Side-chain swaps in a minibinder against a transglutaminase domain-containing protein

The target is a transglutaminase domain-containing protein from Bacillota.

Target sequence: MLKTQAAQMGTINKAKYIHDFLINMLEHSDMSDPVKYNALQTMSAKTGVCNVYTTLFCIFSRYCGLNTGTVVYDMKDLDMKHCYNTIIMDNGEERCIDVFWDDLAGYDKYFLETKEANAISHTKR

Starting binder sequence: SKRKERIRKIMRETMEDGNPELMRKAAKAFESINDKIFGNDDFTFDEELLKQMMKAAEIFLELFKDVIEELADDDDDDDN

Here is the predicted structure of the unmutated complex.
Amino acid sequence: MLKTQAAQMGTINKAKYIHDFLINMLEHSDMSDPVKYNALQTMSAKTGVCNVYTTLFCIFSRYCGLNTGTVVYDMKDLDMKHCYNTIIMDNGEERCIDVFWDDLAGYDKYFLETKEANAISHTKR
Amino acid sequence: SKRKERIRKIMRETMEDGNPELMRKAAKAFESINDKIFGNDDFTFDEELLKQMMKAAEIFLELFKDVIEELADDDDDDDN
């Protein structure tokens, strides 16, 4: 019973840890001289950059016992696809996490968004 | 910053001087999982995919262990 209350806090803390770990490990900002040894450049050679963030978040979060998923959608104002993660919180609520866009933003702008907020920030065609 | 430069240096050493067989194994595991996730519009996790993700996570943890250690030095929330 004591761990039930801590488990929900543990879920958020685990998701935040993985989110921050990926942002620190994957370097998106130096694309003008792509370092051959940059993990993001190497892994994204056959996939999109958002795919790297989204897939790794899913792998590590699932490894930590989190109930996470993925969303792929067509962006409303751009002719391109984007992807991000979902997570089922301990209370059953689904939240949205966009690690790649938080890396670009420099703060937790898209971390654990409600579905309503995500629909506004991630507008679909 | 000095921490960002150290992580960049560790990642360079990992990708340049790392275990080539471990890197190939990690790349194959990533691509296989990525293809399953993005090749299906009605994405769901089955038991086999989840087992595959567990194994991939262990491969990635080994590959990036030096980065993980560097990040843990300044963080109260380690993943011990």
């Amino acid at each position: 019973m004591l761990k039930t209350q801590a488990a929900q806090m543990g879920t958020i803390n685990k998701a935040k840890y993985i989110h921050d770990f990926l942002i620190n490990m994957l370097e998106h900002s130096d694309m003008s001289d792509p370092v051959k040894y940059n993990a993001l450049q190497t892994m994204s050679a056959k996939t999109g950059v958002c795919n790297v963030y989204t897939t790794l978040f899913c792998i590590f979060s699932r490894y930590c016992g989190l109930n996470t998923g993925t969303v792929v959608y067509d962006m409303k104002d751009l002719d391109m696809k984007h992807c991000y993660n979902t997570i089922i919180m301990d209370n059953g609520e689904e939240r949205c996490i966009d690690v790649f866009w938080d890396d670009l933003a420099g703060y937790d702008k898209y971390f654990l968004e409600t579905k309503e907020a995500n629909a506004i920030s991630h507008t679909k065609r | 910053s000095k921490r960002k430069e150290r992580i960049r240096k560790i990642m360079r050493e990992t990708m340049e001087d790392g275990n080539p067989e471990l890197m190939r194994k990690a790349a194959k595991a990533f691509e296989s999982i990525n293809d399953k996730i993005f090749g299906n519009d009605d994405f769901t996790f089955d038991e086999e995919l989840l087992k595959q993700m567990m194994k991939a996570a262990e491969i990635f943890l080994e590959l990036f262990k030096d980065v993980i250690e560097e990040l843990a030095d300044d963080d109260d929330d380690d993943d011990n």

Every structure and effect described here is computed, and none of the binding has been measured.

1. The M15F + L61P variant is predicted to bind far more weakly than the baseline, the best design so far, which here is the starting binder. In the baseline, binder M15 in helix 1 rests on target Y37 and A39, and binder L61 in helix 3 lies against target F60 and Y63. The variant has no reliable pose, so its contacts cannot be read. Proline interrupts helical hydrogen bonding, making L61P a likely culprit, though the bulkier F15 may contribute.

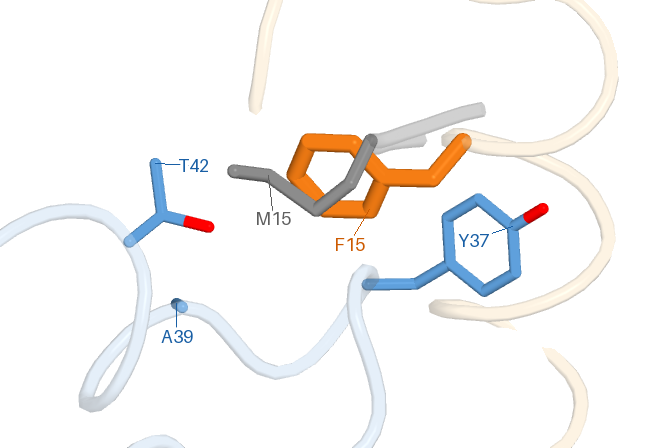
M15F, laid onto the earlier design's pose near target Y37, A39 and T42, with the old side chain gray, the new one orange and target residues blue. Only one of the repeated predictions is pictured each time, with dashes for its possible hydrogen bonds; some don't hold up in repeat predictions, and the text doesn't count them.

2. By the model's reckoning, the A56R + F64L + I68V variant is a much weaker binder than the baseline. All three swaps fall in helix 3, where binder A56 grazes target I59, F64 covers target M25 and A39, and I68 meets target F21. Again no trustworthy pose emerges. A long, charged arginine may suit the spot beside I59 poorly, and the other swaps remove nonpolar bulk, but their effects cannot be separated.

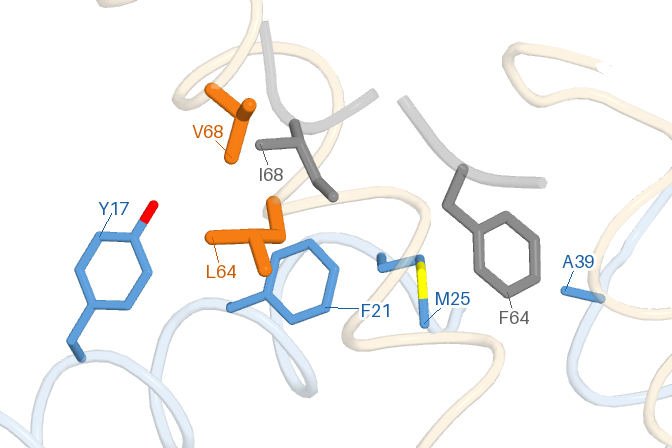
F64L and I68V, laid onto the earlier design's pose near target Y17, F21, M25 and A39.

3. Swapped into the baseline, the E16M + F30I + V67R changes are predicted to leave binding about the same. Binder position 16 keeps its contact with target Y37. In helix 2, binder I30 retains target M43 and L56 but trades V52 and T55 for I59, while R67 gives up the valine's contact with target M25. The pose shifts, with helix 1 gaining contacts around target F21 and N24 as helix 3 loses F21. These may offset each other, and the baseline stays.

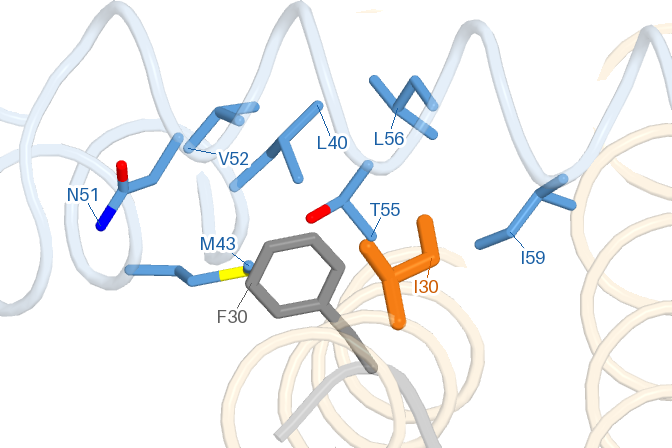
F30I with target M43, V52, T55, L56 and I59.

4. Under the N19D + I33V + D77E variant, interaction with the target is expected to be essentially unaffected. Binder positions 19 and 77 lie in loops and make no lasting target contact before or after. In helix 2, V33 still reaches target I59, as the isoleucine did, and adds T55. A slightly shorter branched side chain seems adequate here, but the swaps are not kept.

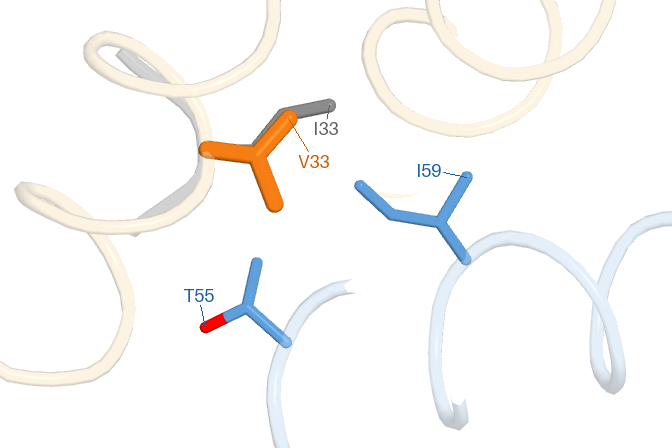
I33V with target T55 and I59.

5. The E16L + E31Q + D79E variant is expected to show binding on par with the baseline. Binder L16 loses the glutamate's contact with target Y37. Binder Q31 skims target M43 and A45 where the glutamate skimmed K46, and loop position 79 stays out of steady contact. These positions appear peripheral, and the baseline is unchanged.

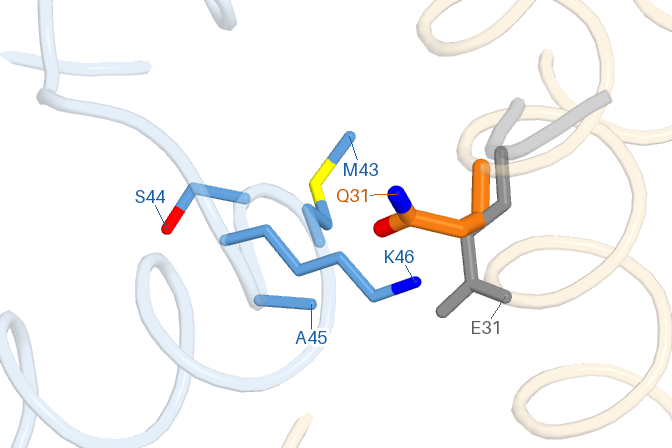
E31Q with target M43, A45 and K46.

6. By the model's reckoning, the I68F + L71F variant is a stronger binder than the baseline. Both swaps sit late in helix 3. Binder F68 keeps target F21 and adds target F60, while F71 extends the leucine's contacts with target F21 and N24 to Y17 and D20. Binder I7 also settles against target N24. The broad rings plausibly cover this aromatic patch more fully than aliphatic side chains do, although neither is tested alone. Both swaps enter the baseline.

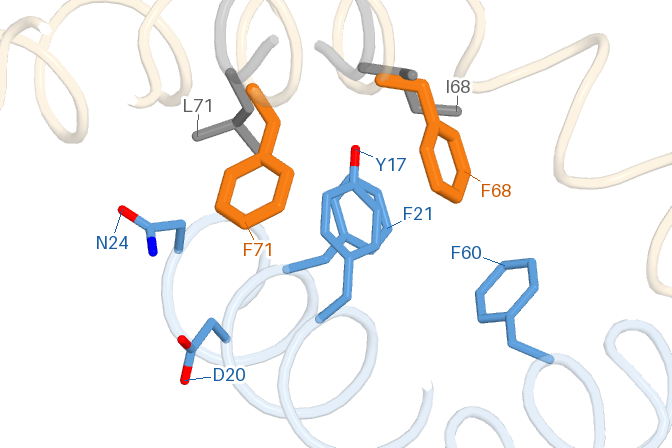
I68F and L71F with target Y17, D20, F21, N24 and F60.

7. Swapped into the baseline, the R3E + M11W + F30M changes are predicted to impair binding. In helix 1, binder E3 loses the arginine's faint touch on target N24, and W11 lies on target L40 instead of M25. Binder M30 keeps target T55 and L56 but exchanges V52 for M43. Tryptophan may be too bulky for the methionine's place against M25, though the loss cannot be assigned to one swap. The variant is dropped.

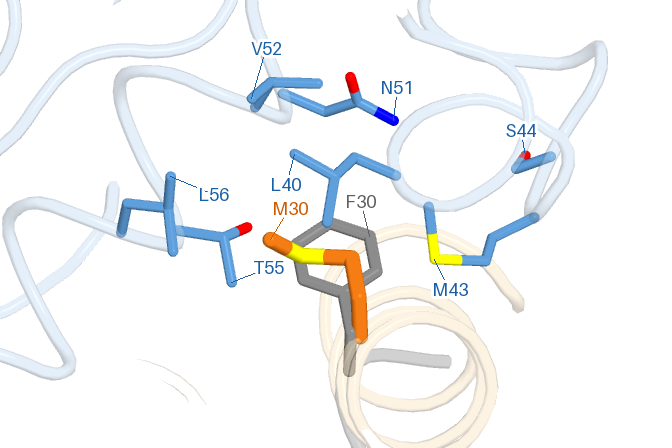
F30M with target M43, V52, T55 and L56.

8. Under the R3I + M15L variant, interaction with the target is expected to remain about as it is. Binder I3 brushes target N24 just as the arginine did, and L15 moves from target A39 to its neighbours N38 and L40. Binder E31 gains a salt bridge to target K46 without any overall benefit. Leucine seems a workable nonpolar substitute at position 15, but the baseline stands.

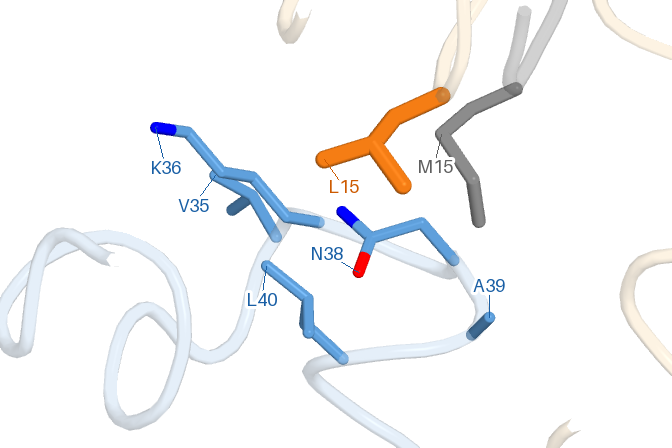
M15L with target N38, A39 and L40.

9. The M15V + A56Y variant is predicted to show weaker binding than the baseline. Binder V15 retains target A39, and Y56 adds target L56 to the alanine's contact with I59. However, the binder's own F60 leaves target L56 and I59 for F21 and M25, and binder L50 loses target R62. The tyrosine may be crowding its neighbour off that surface. Together with variant 2, this suggests that position 56 prefers a small residue, though both variants carry other swaps.

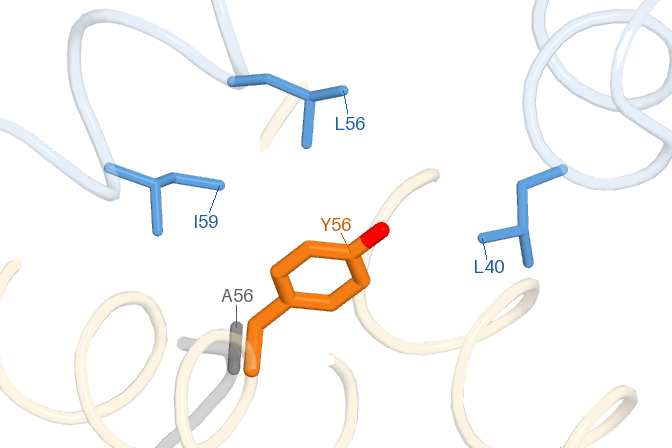
A56Y with target L40, L56 and I59.

10. By the model's reckoning, the M53Q + F71L + D75N variant is a far weaker binder than the baseline. In helix 3, binder M53 lies on target C58 and I59, whereas Q53 abandons them to rest against and hydrogen-bond with target R62. Binder L71 keeps only target F21, losing Y17, D20 and N24, and position 75 has no steady contact either way. A new hydrogen bond apparently does not repay the lost packing.

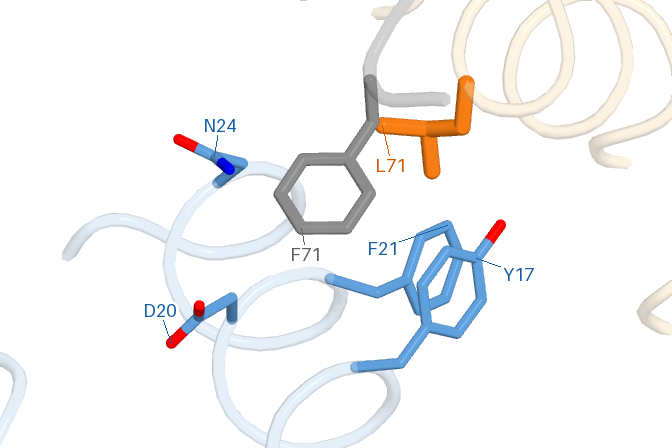
F71L with target Y17, D20, F21 and N24.

11. Swapped into the baseline, the F30M + E58D + F71L changes are predicted to make little difference to binding. Binder M30 holds target V52, T55 and L56 and adds M43, while the shorter D58 no longer reaches target Y63. Binder L71 again retains only target F21. Since F71L is tolerated here, M53Q becomes the likelier cause of the drop in variant 10, unless M30 is compensating. Likewise, suspicion in variant 7 shifts toward the helix 1 swaps. Nothing is carried forward.

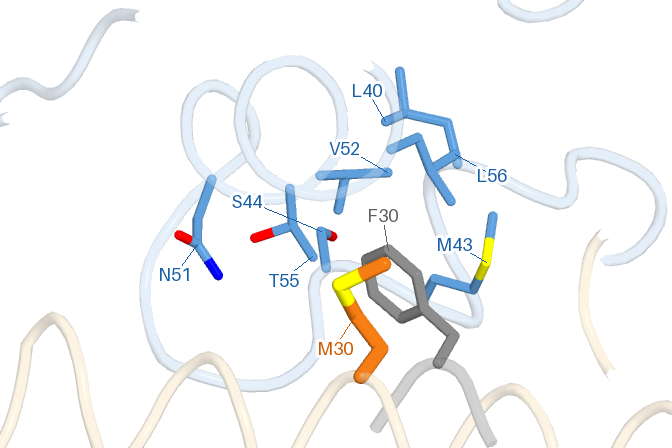
F30M with target M43, V52, T55 and L56.

12. Under the R3H + F45Q + F71I variant, interaction with the target is expected to be disfavoured. Binder H3 loses the light touch on target N24, and I71 keeps only target F21. In the loop between helices 2 and 3, Q45 gives up the phenylalanine's packing on target C58 and G69, and binder F43 moves in. A similar loss of contact at position 71 is tolerated in variant 11, so the polar residue at 45 may be the greater cost. The baseline stays.

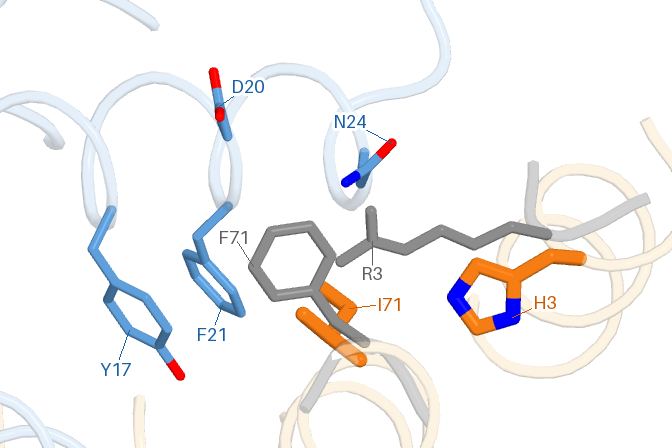
F71I and R3H with target Y17, D20, F21 and N24.

13. The R3I + F38M + F64L variant is predicted to bind more strongly than the baseline. Each new binder residue keeps its predecessor's partners: I3 grazes target N24, M38 in helix 2 meets target N51, V72 and C83, and L64 rests on target M25. Elsewhere, binder R8 gains a salt bridge to target E27, and binder N34 packs against target N51. Flexible methionine may fit its site more easily than a ring, but the contacts do not single out a cause. All three swaps join the baseline, and the presence of F64L suggests that it does not by itself explain variant 2.

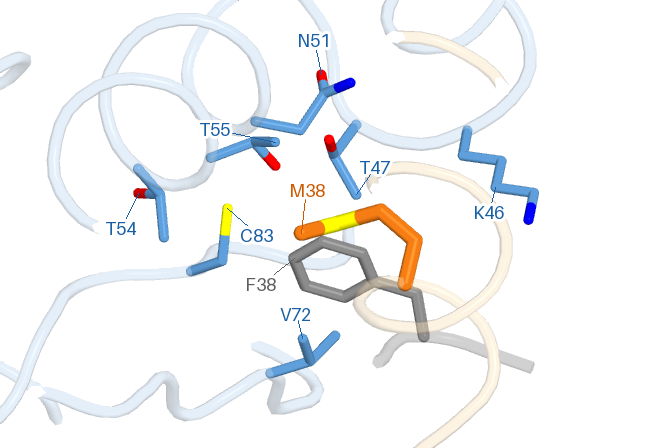
F38M with target N51, V72 and C83.

14. By the model's reckoning, the T44F + F45P variant is about as good a binder as the baseline. In the binder's loop, P45 only skims the target C58 and G69 that the phenylalanine covered. Meanwhile F44, replacing a threonine with no steady contact, lies on target T68, G69 and I88, and binder F43 forms a backbone hydrogen bond with target T70. The relocated ring may make up for the one removed. The swaps are not kept.

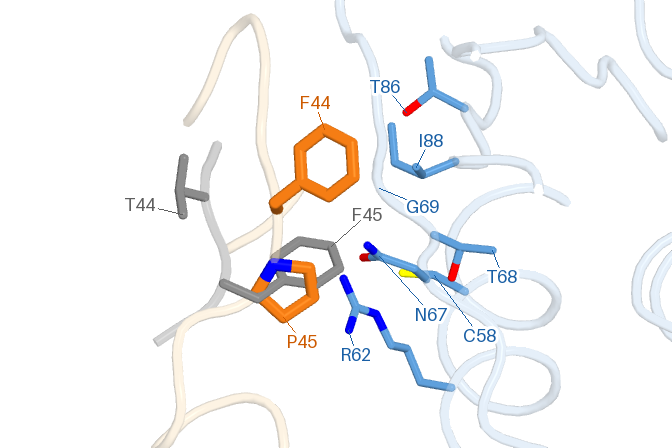
T44F and F45P with target C58, R62, T68, G69 and I88.

15. Swapped into the baseline, the F43G + F60L changes are predicted to have no clear effect on binding. Binder loop position 43 has only marginal contact with target T70, with or without its ring. In helix 3, binder L60 stays on target F60 and trades target L56 for I59. Leucine appears sufficient for this hydrophobic surface, and the baseline is unchanged.

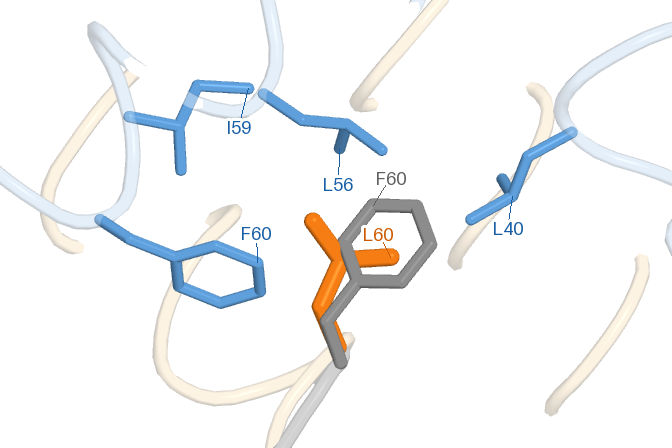
Binder F60L with target L56, I59 and F60.

16. Under the D35R + I37L variant, interaction with the target is expected to be largely unaffected. The charge reversal at binder position 35 falls on a helix 2 residue with no lasting target contact. Binder L37 keeps the isoleucine's partners, target T55 and T70, and adds C58. Either nonpolar shape seems to fit, and the baseline is retained.

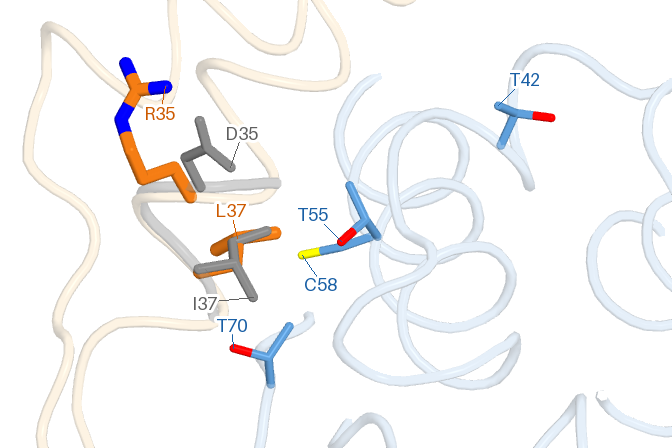
I37L and D35R with target T55, C58 and T70.

The best design overall is variant 13, which carries R3I + F38M + F64L + I68F + L71F. It has a confidently modelled interface and is predicted to bind far better than the starting binder.

Final binder sequence: SKIKERIRKIMRETMEDGNPELMRKAAKAFESINDKIMGNDDFTFDEELLKQMMKAAEIFLELLKDVFEEFADDDDDDDN

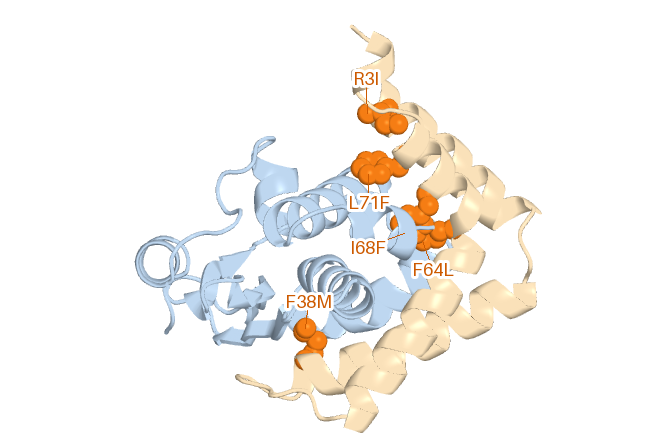
The whole final complex, with the target pale blue, the binder pale orange and the side chains that differ from the start as orange spheres.

The predictions favour broad nonpolar coverage of this target, led by binder helices 2 and 3. Aromatic rings at binder positions 68 and 71 suit the patch around target Y17, F21 and F60, although leucine at 71 is tolerated in one combination. Medium-sized nonpolar residues at binder 11 and 64 cover target M25, and methionine at 38 suits target N51, V72 and C83. Binder positions 30, 33, 37 and 60 accept more than one hydrophobic side chain against the surface around target T55, L56 and I59. Methionine at binder 53 is favoured over target C58 and I59, as is a ring at loop position 45 or 44 near target G69, while binder M54, A57 and L61 line target Y63.

Polar contacts complete the modelled interface: binder N34 hydrogen-bonds to target N51 and T55, and binder K4 and R8 form salt bridges with target D103 and E27, respectively.

The predictions argue against proline within helix 3, large side chains at binder 11 or 56, and polar replacements at binder 45 or 53, though each of these is inferred from variants with several swaps. They show little reward for changing charges at positions that stay clear of the target.